Interviewer: Which surface of the target does this binder cover?

Designer: A mostly helical face of a DUF4326 domain-containing protein from a Chloroflexota bacterium, where aromatic and aliphatic side chains lie among charged ones, with a loop alongside. The binder is a 65-residue minibinder with two helices. Every structure and outcome here comes from a computed model, so it is plausible but unconfirmed by measurement.

Interviewer: The target sequence is: MIKVGNVKQVRDWVSSIVYVGRPMKSGCEQIRKGSILGNPFRVGRDGSRSVVIEKYRKRLWGECQREHSAVKDELLRLVEIEKSGKMIVLVCWCHPQPCHADVIKRAIEFYVTGQPQTPKPIQRILRLN

The starting binder is: QSKLSLEELLKRNKGYMDEFKKMLKKLASSGSSSYLAAAISEELEYAMIIYYLAKYRLKKKKKKQ

Each mutant is compared with the parent sequence, the best design so far. Take E42G with I49L, in the second helix. Binder E42 forms a salt bridge with target R106, and I49 rests on target L60 and W61. Does the mutant hold on as well as before?

Designer: No, it is predicted to hold far less well, with no reliable placement on the target. Glycine removes the charge and can loosen a helix, while leucine reshapes a hydrophobic contact. Either could be responsible.

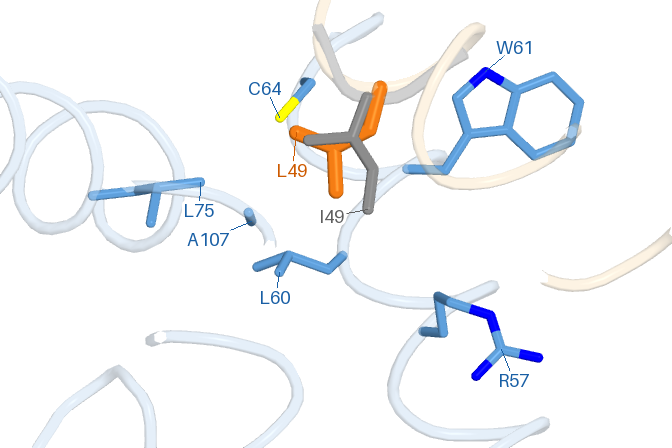
Binder I49L near target L60 and W61, with the old side chain gray, the new one orange and target residues blue. In every panel, a dashed line is a polar contact in that particular model; the text goes by what most predictions agree on, which may be fewer bonds.

Interviewer: With M48E and I50V, which way does binding move? Binder M48 lies against target W61, and I50 against target A107, F110 and Y111.

Designer: Steeply downward in the prediction, and the model cannot settle on a binding mode. A charge beside tryptophan and a smaller side chain on the aromatic patch are both plausible costs.

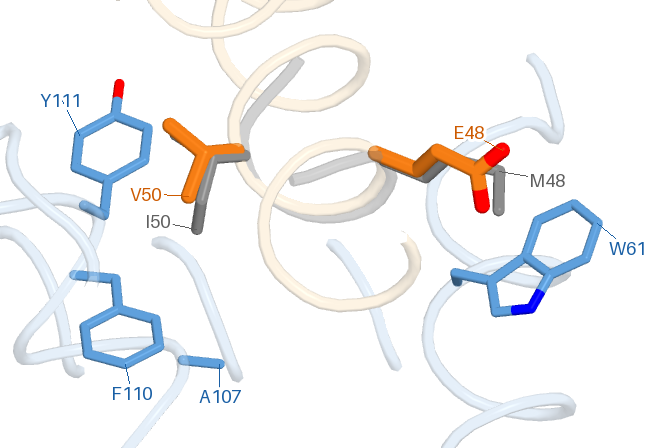
M48E and I50V, overlaid on the parent pose, near target W61, F110 and Y111.

Interviewer: I49M with I50V changes both isoleucines on those hydrophobic patches. A colleague expects poorer binding. Do you agree?

Designer: Yes, predicted binding is far poorer, again without a dependable pose. Both replacements are hydrophobic, so shape probably matters here, though I cannot separate their effects.

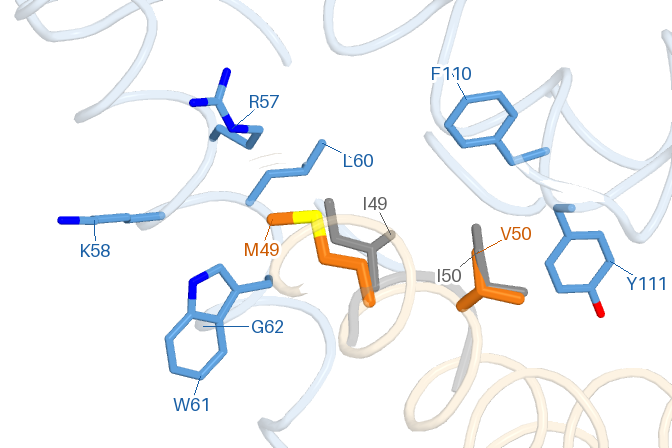
I49M and I50V, overlaid on the parent pose, near target L60, W61, F110 and Y111.

Interviewer: Binder A39 only grazes target I122. Is A39K an improvement?

Designer: Yes, a predicted improvement, and it joins the parent sequence. Lysine also just grazes I122, so direct contacts explain little. Elsewhere, binder E45 no longer sits close to the like charge of target E54, which may help.

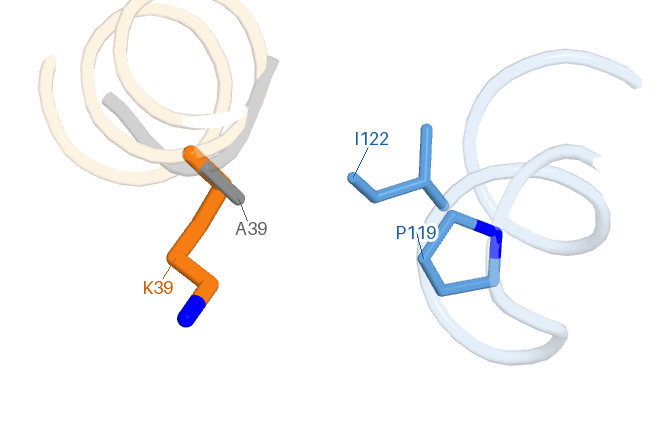
A39K near target P119 and I122.

Interviewer: In the first helix, binder M23 leans on target L126. Is M23I harmful or helpful?

Designer: Neither, the model suggests, so M23 stays. Isoleucine brushes target I122 and L126, and this contact seems to matter little.

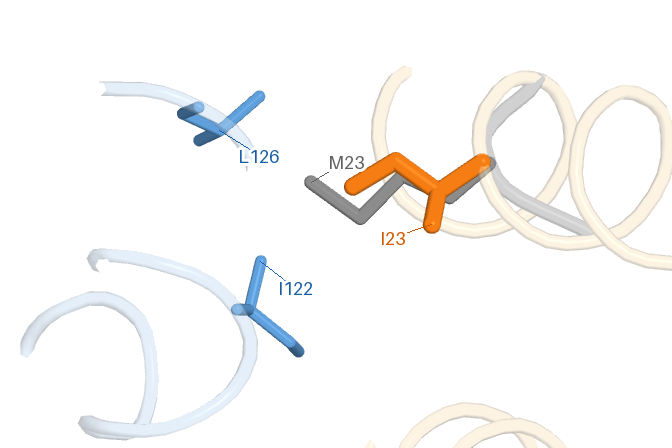
M23I near target I122 and L126.

Interviewer: Binder L6 makes only glancing contact with target Y111. Does L6P leave binding intact?

Designer: Yes, predicted binding is essentially untouched, and the parent sequence stands. Proline keeps the glancing contact, and is probably tolerated because it falls near the start of the helix. Binder Y56 and K60 gain contacts with target D73, to no net benefit.

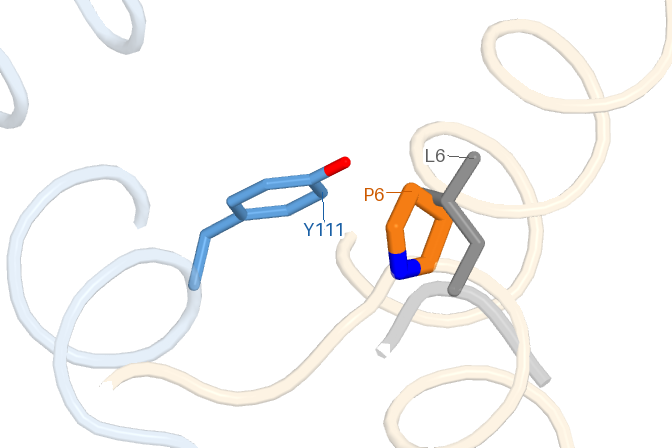
L6P near target Y111.

Interviewer: Now E45D with M48S. Binder E45 forms salt bridges with target R57 and K58, and both E45 and M48 touch target W61. Does the mutant keep its hold?

Designer: Yes, and it is predicted to hold better, so both substitutions carry forward. D45 keeps both salt bridges while leaving W61, which S48 still touches. Shorter side chains may crowd the tryptophan less, but neither substitution can claim the gain alone.

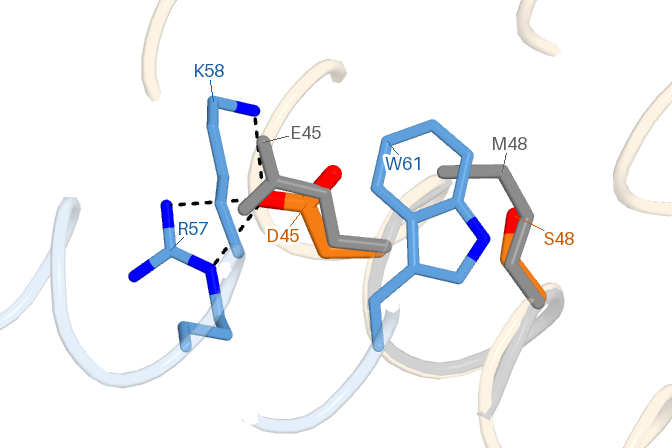
E45D and M48S near target R57, K58 and W61.

Interviewer: Which direction for E42L with I50R? Binder E42 pairs with target R106, and I50 sits on target F110 and Y111.

Designer: Sharply downward, by prediction, with no convincing complex. The mutant loses an acid and puts a long, charged side chain on a hydrophobic patch. I suspect the latter, but cannot isolate it.

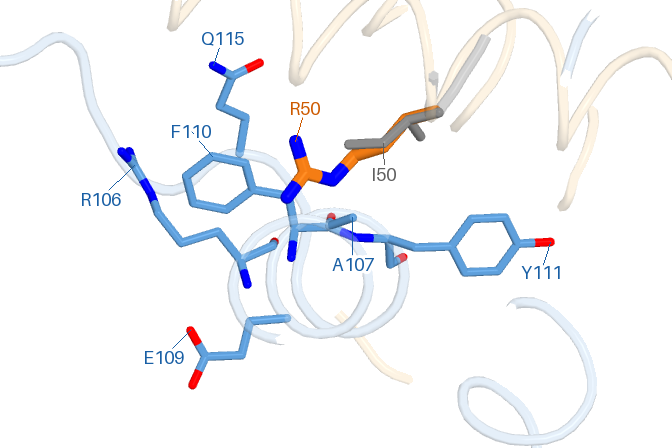
I50R, overlaid on the parent pose, near target A107, F110 and Y111.

Interviewer: Binder L36 rests on target I125. My colleague thinks L36Q binds more poorly. Your opinion?

Designer: No, computed binding is comparable, and L36 remains. Glutamine reaches I125 too, suggesting that this edge does not need a hydrophobic side chain.

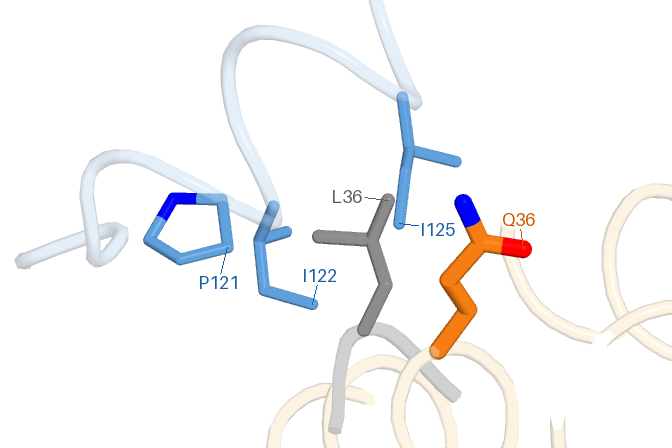
L36Q near target I122 and I125.

Interviewer: Binder Y56 lies along target K72 and L76. Does Y56M improve binding?

Designer: No, it is a large predicted regression. Methionine scarcely reaches K72 and loses L76, while neighbouring binder L53 loses target L75. The broad ring probably covers this end of the site better than a flexible chain can.

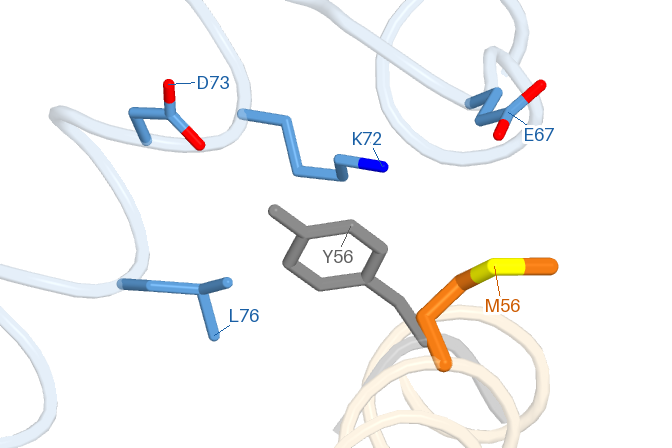
Y56M near target K72 and L76.

Interviewer: Binder L53 nestles among target C64, K72, L75, L76 and Y111. Is L53V harmful or helpful?

Designer: Very harmful, apparently, in the model. Valine keeps C64, L76 and Y111 but loses K72 and L75. It seems too short to fill the pocket.

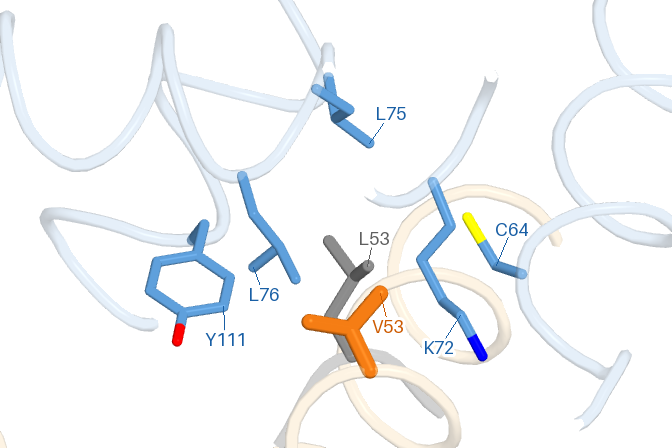
L53V among target C64, K72, L75, L76 and Y111.

Interviewer: Consider E43D with Y52D. Binder E43 pairs with target R106 and touches target P119. Binder Y52 covers target W61, C64 and Q65, hydrogen bonding to Q65. Is binding left intact?

Designer: Yes, and predicted binding improves, so both enter the parent sequence. The binder shifts. D43 touches target P116 and hydrogen bonds to the backbone of target Q117 and T118, while D52 hydrogen bonds to W61 and keeps C64. Binder Y16 gains target F110 and a hydrogen bond to the backbone of target G114.

These gains seem to outweigh losing the salt bridges to R106 and contacts with target I122 and I125. The credit belongs to the pair.

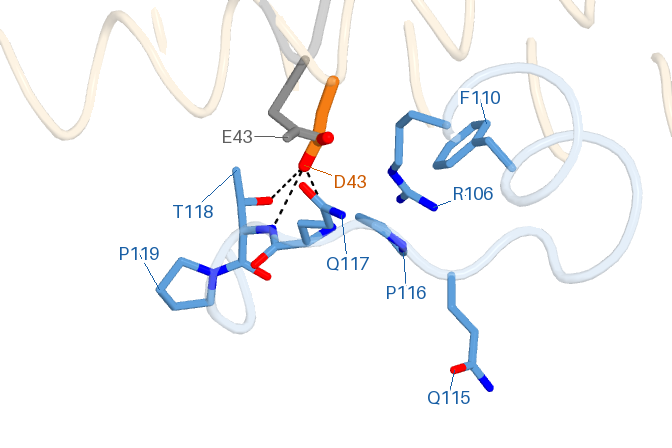
E43D near target R106, P116, Q117 and T118.

Interviewer: Next is S2N with M23I. Binder S2 skims target V112, and M23 now has no lasting target contact. Does this mutant hold on as well?

Designer: No, its predicted hold is weaker. N2 makes no stable contact, and I23 reaches target L126, but binder F20 and D43 lose target P116. Loosening at that loop may be the cost. M23I was neutral in an earlier parent sequence, which does not prove S2N responsible here.

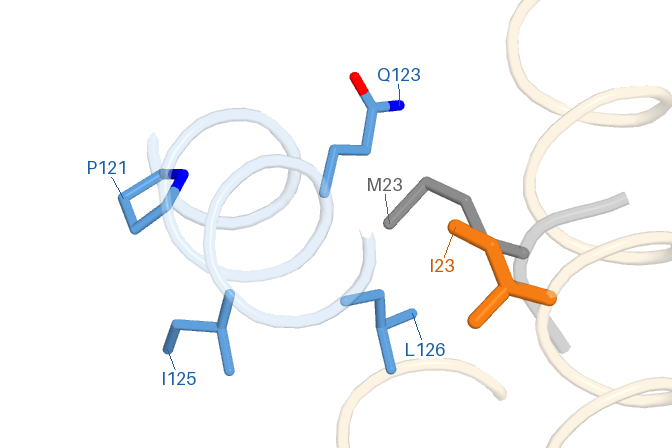
M23I near target I125 and L126.

Interviewer: Binder Y46 sits among target R57, V103, R106, A107 and F110. Which way does Y46F move binding?

Designer: Downward, according to the model. Phenylalanine touches the same residues, although binder S48 loses target W61 and binder Y16 packs less against target G114. The hydroxyl may suit a pocket bordered by arginines, but no specific hydrogen bond accounts for it.

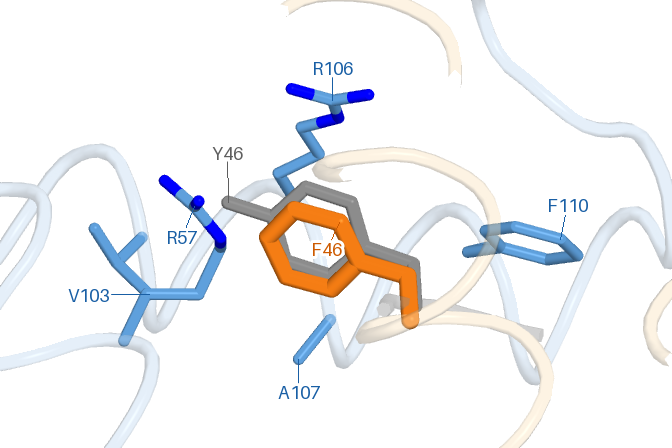
Y46F among target R57, V103, R106, A107 and F110.

Interviewer: My colleague expects poorer binding from S2N with Y46F, changing the light touch on target V112 and that same pocket. Is that so?

Designer: Yes, the prediction agrees. N2 has no lasting contact, F46 keeps its neighbours, and binder D52 loses its hydrogen bond to target W61. Y46F alone could account for the decline.

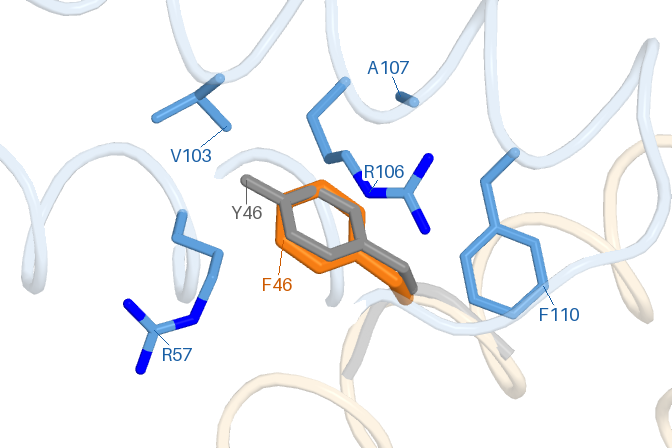
Y46F in the S2N mutant, near target R57, R106 and F110.

Interviewer: Is K39E with Y46F an improvement? Binder K39 now grazes target T118, and Y46 fills its pocket.

Designer: No, it is a large predicted regression. F46 keeps its contacts, but E39 has none that persist, and binder I40 and D43 lose target T118 and P116 respectively. The drop exceeds that of Y46F alone, so the charge reversal probably adds harm, perhaps by repelling nearby binder D43.

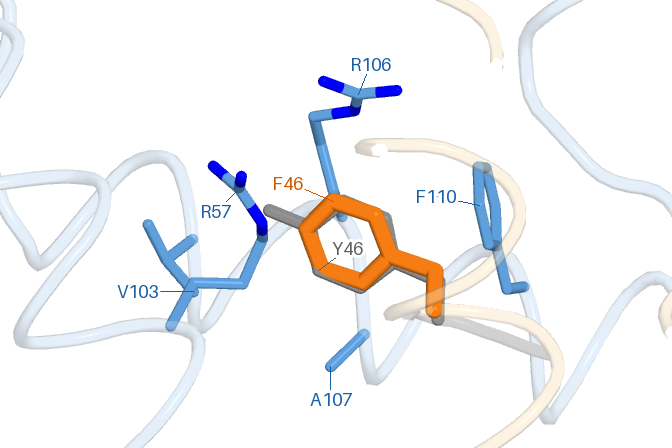
Y46F in the K39E mutant, near target R57, R106 and F110.

Interviewer: Binder Y51 makes no regular contact with the target. Is Y51K harmful or helpful?

Designer: Severely harmful in the prediction, which finds no trustworthy pose. Target contacts do not explain it. The tyrosine may support the binder's own fold.

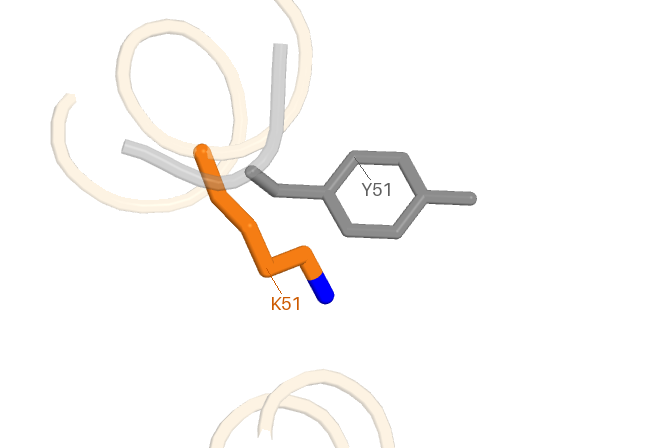
Y51K, overlaid on the parent pose, with no target residue close enough to draw.

Interviewer: Does S41D with D52P leave binding intact? Binder S41 has no lasting target contact, while D52 hydrogen bonds to target W61 and touches target C64.

Designer: No, predicted binding is badly impaired and the placement is uncertain. Proline cannot make that hydrogen bond and probably distorts the helix, though S41D may contribute.

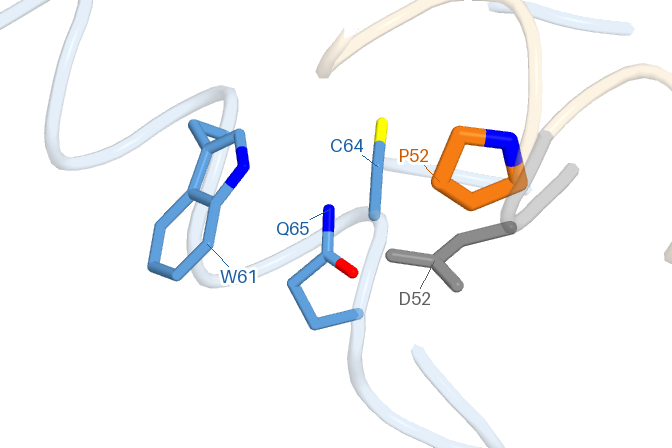
D52P near target W61, C64 and Q65.

Interviewer: Take D43A with R57E. Binder D43 grips the target loop backbone. Binder R57 touches target L76, pairs with target E80 and hydrogen bonds to target Y111, though it lies near the like charge of target K83. Does the mutant hold on as well?

Designer: No, far less well by prediction, with no clear binding mode. Alanine cannot make the side-chain hydrogen bonds to the loop, and glutamate would face the acidic E80. Either might be enough.

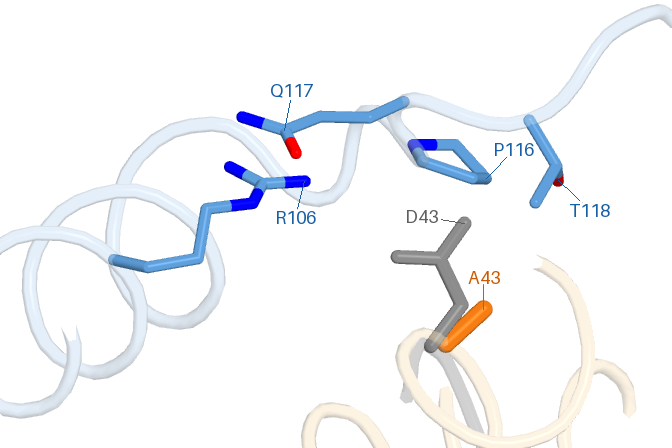
D43A, overlaid on the parent pose, near target P116, Q117 and T118.

Interviewer: Which design is best overall?

Designer: The one carrying A39K, E43D, E45D, M48S and Y52D. Its modelled interface is confident, and it is predicted to bind far better than the start.

Its sequence is: QSKLSLEELLKRNKGYMDEFKKMLKKLASSGSSSYLAAKISEDLDYASIIYDLAKYRLKKKKKKQ

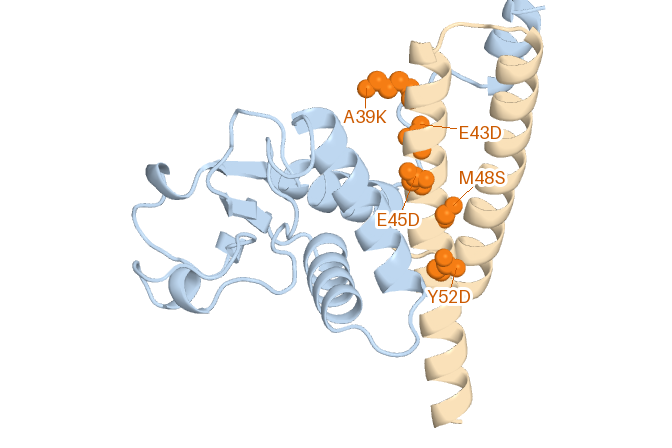
The final complex, with the target pale blue, the binder pale orange and side chains changed from the start as orange spheres.

Interviewer: So what does this target want from a binder?

Designer: The predictions favor a helix with a closely fitted core. That means binder Y46 by target R106 and F110, isoleucines at binder 49 and 50 on target W61 and the F110/Y111 patch, a full-length leucine at binder 53, and binder Y56 across target K72 and L76. Evidence for the isoleucines comes only from paired substitutions.

Around that core, they favor short polar side chains, also introduced in pairs: binder D43 for the target loop backbone, D45 for target R57 and K58, and S48 and D52 beside target W61. Binder R57 complements target E80, lysine is preferred at binder 39, and binder Y16 and F20 cover target P116.

Binder positions 6, 23 and 36 tolerated the single substitutions tried. The predictions argue against shrinking or charging the core, placing proline midway along the second helix, or assuming that a residue off the interface, such as binder Y51, is free to change.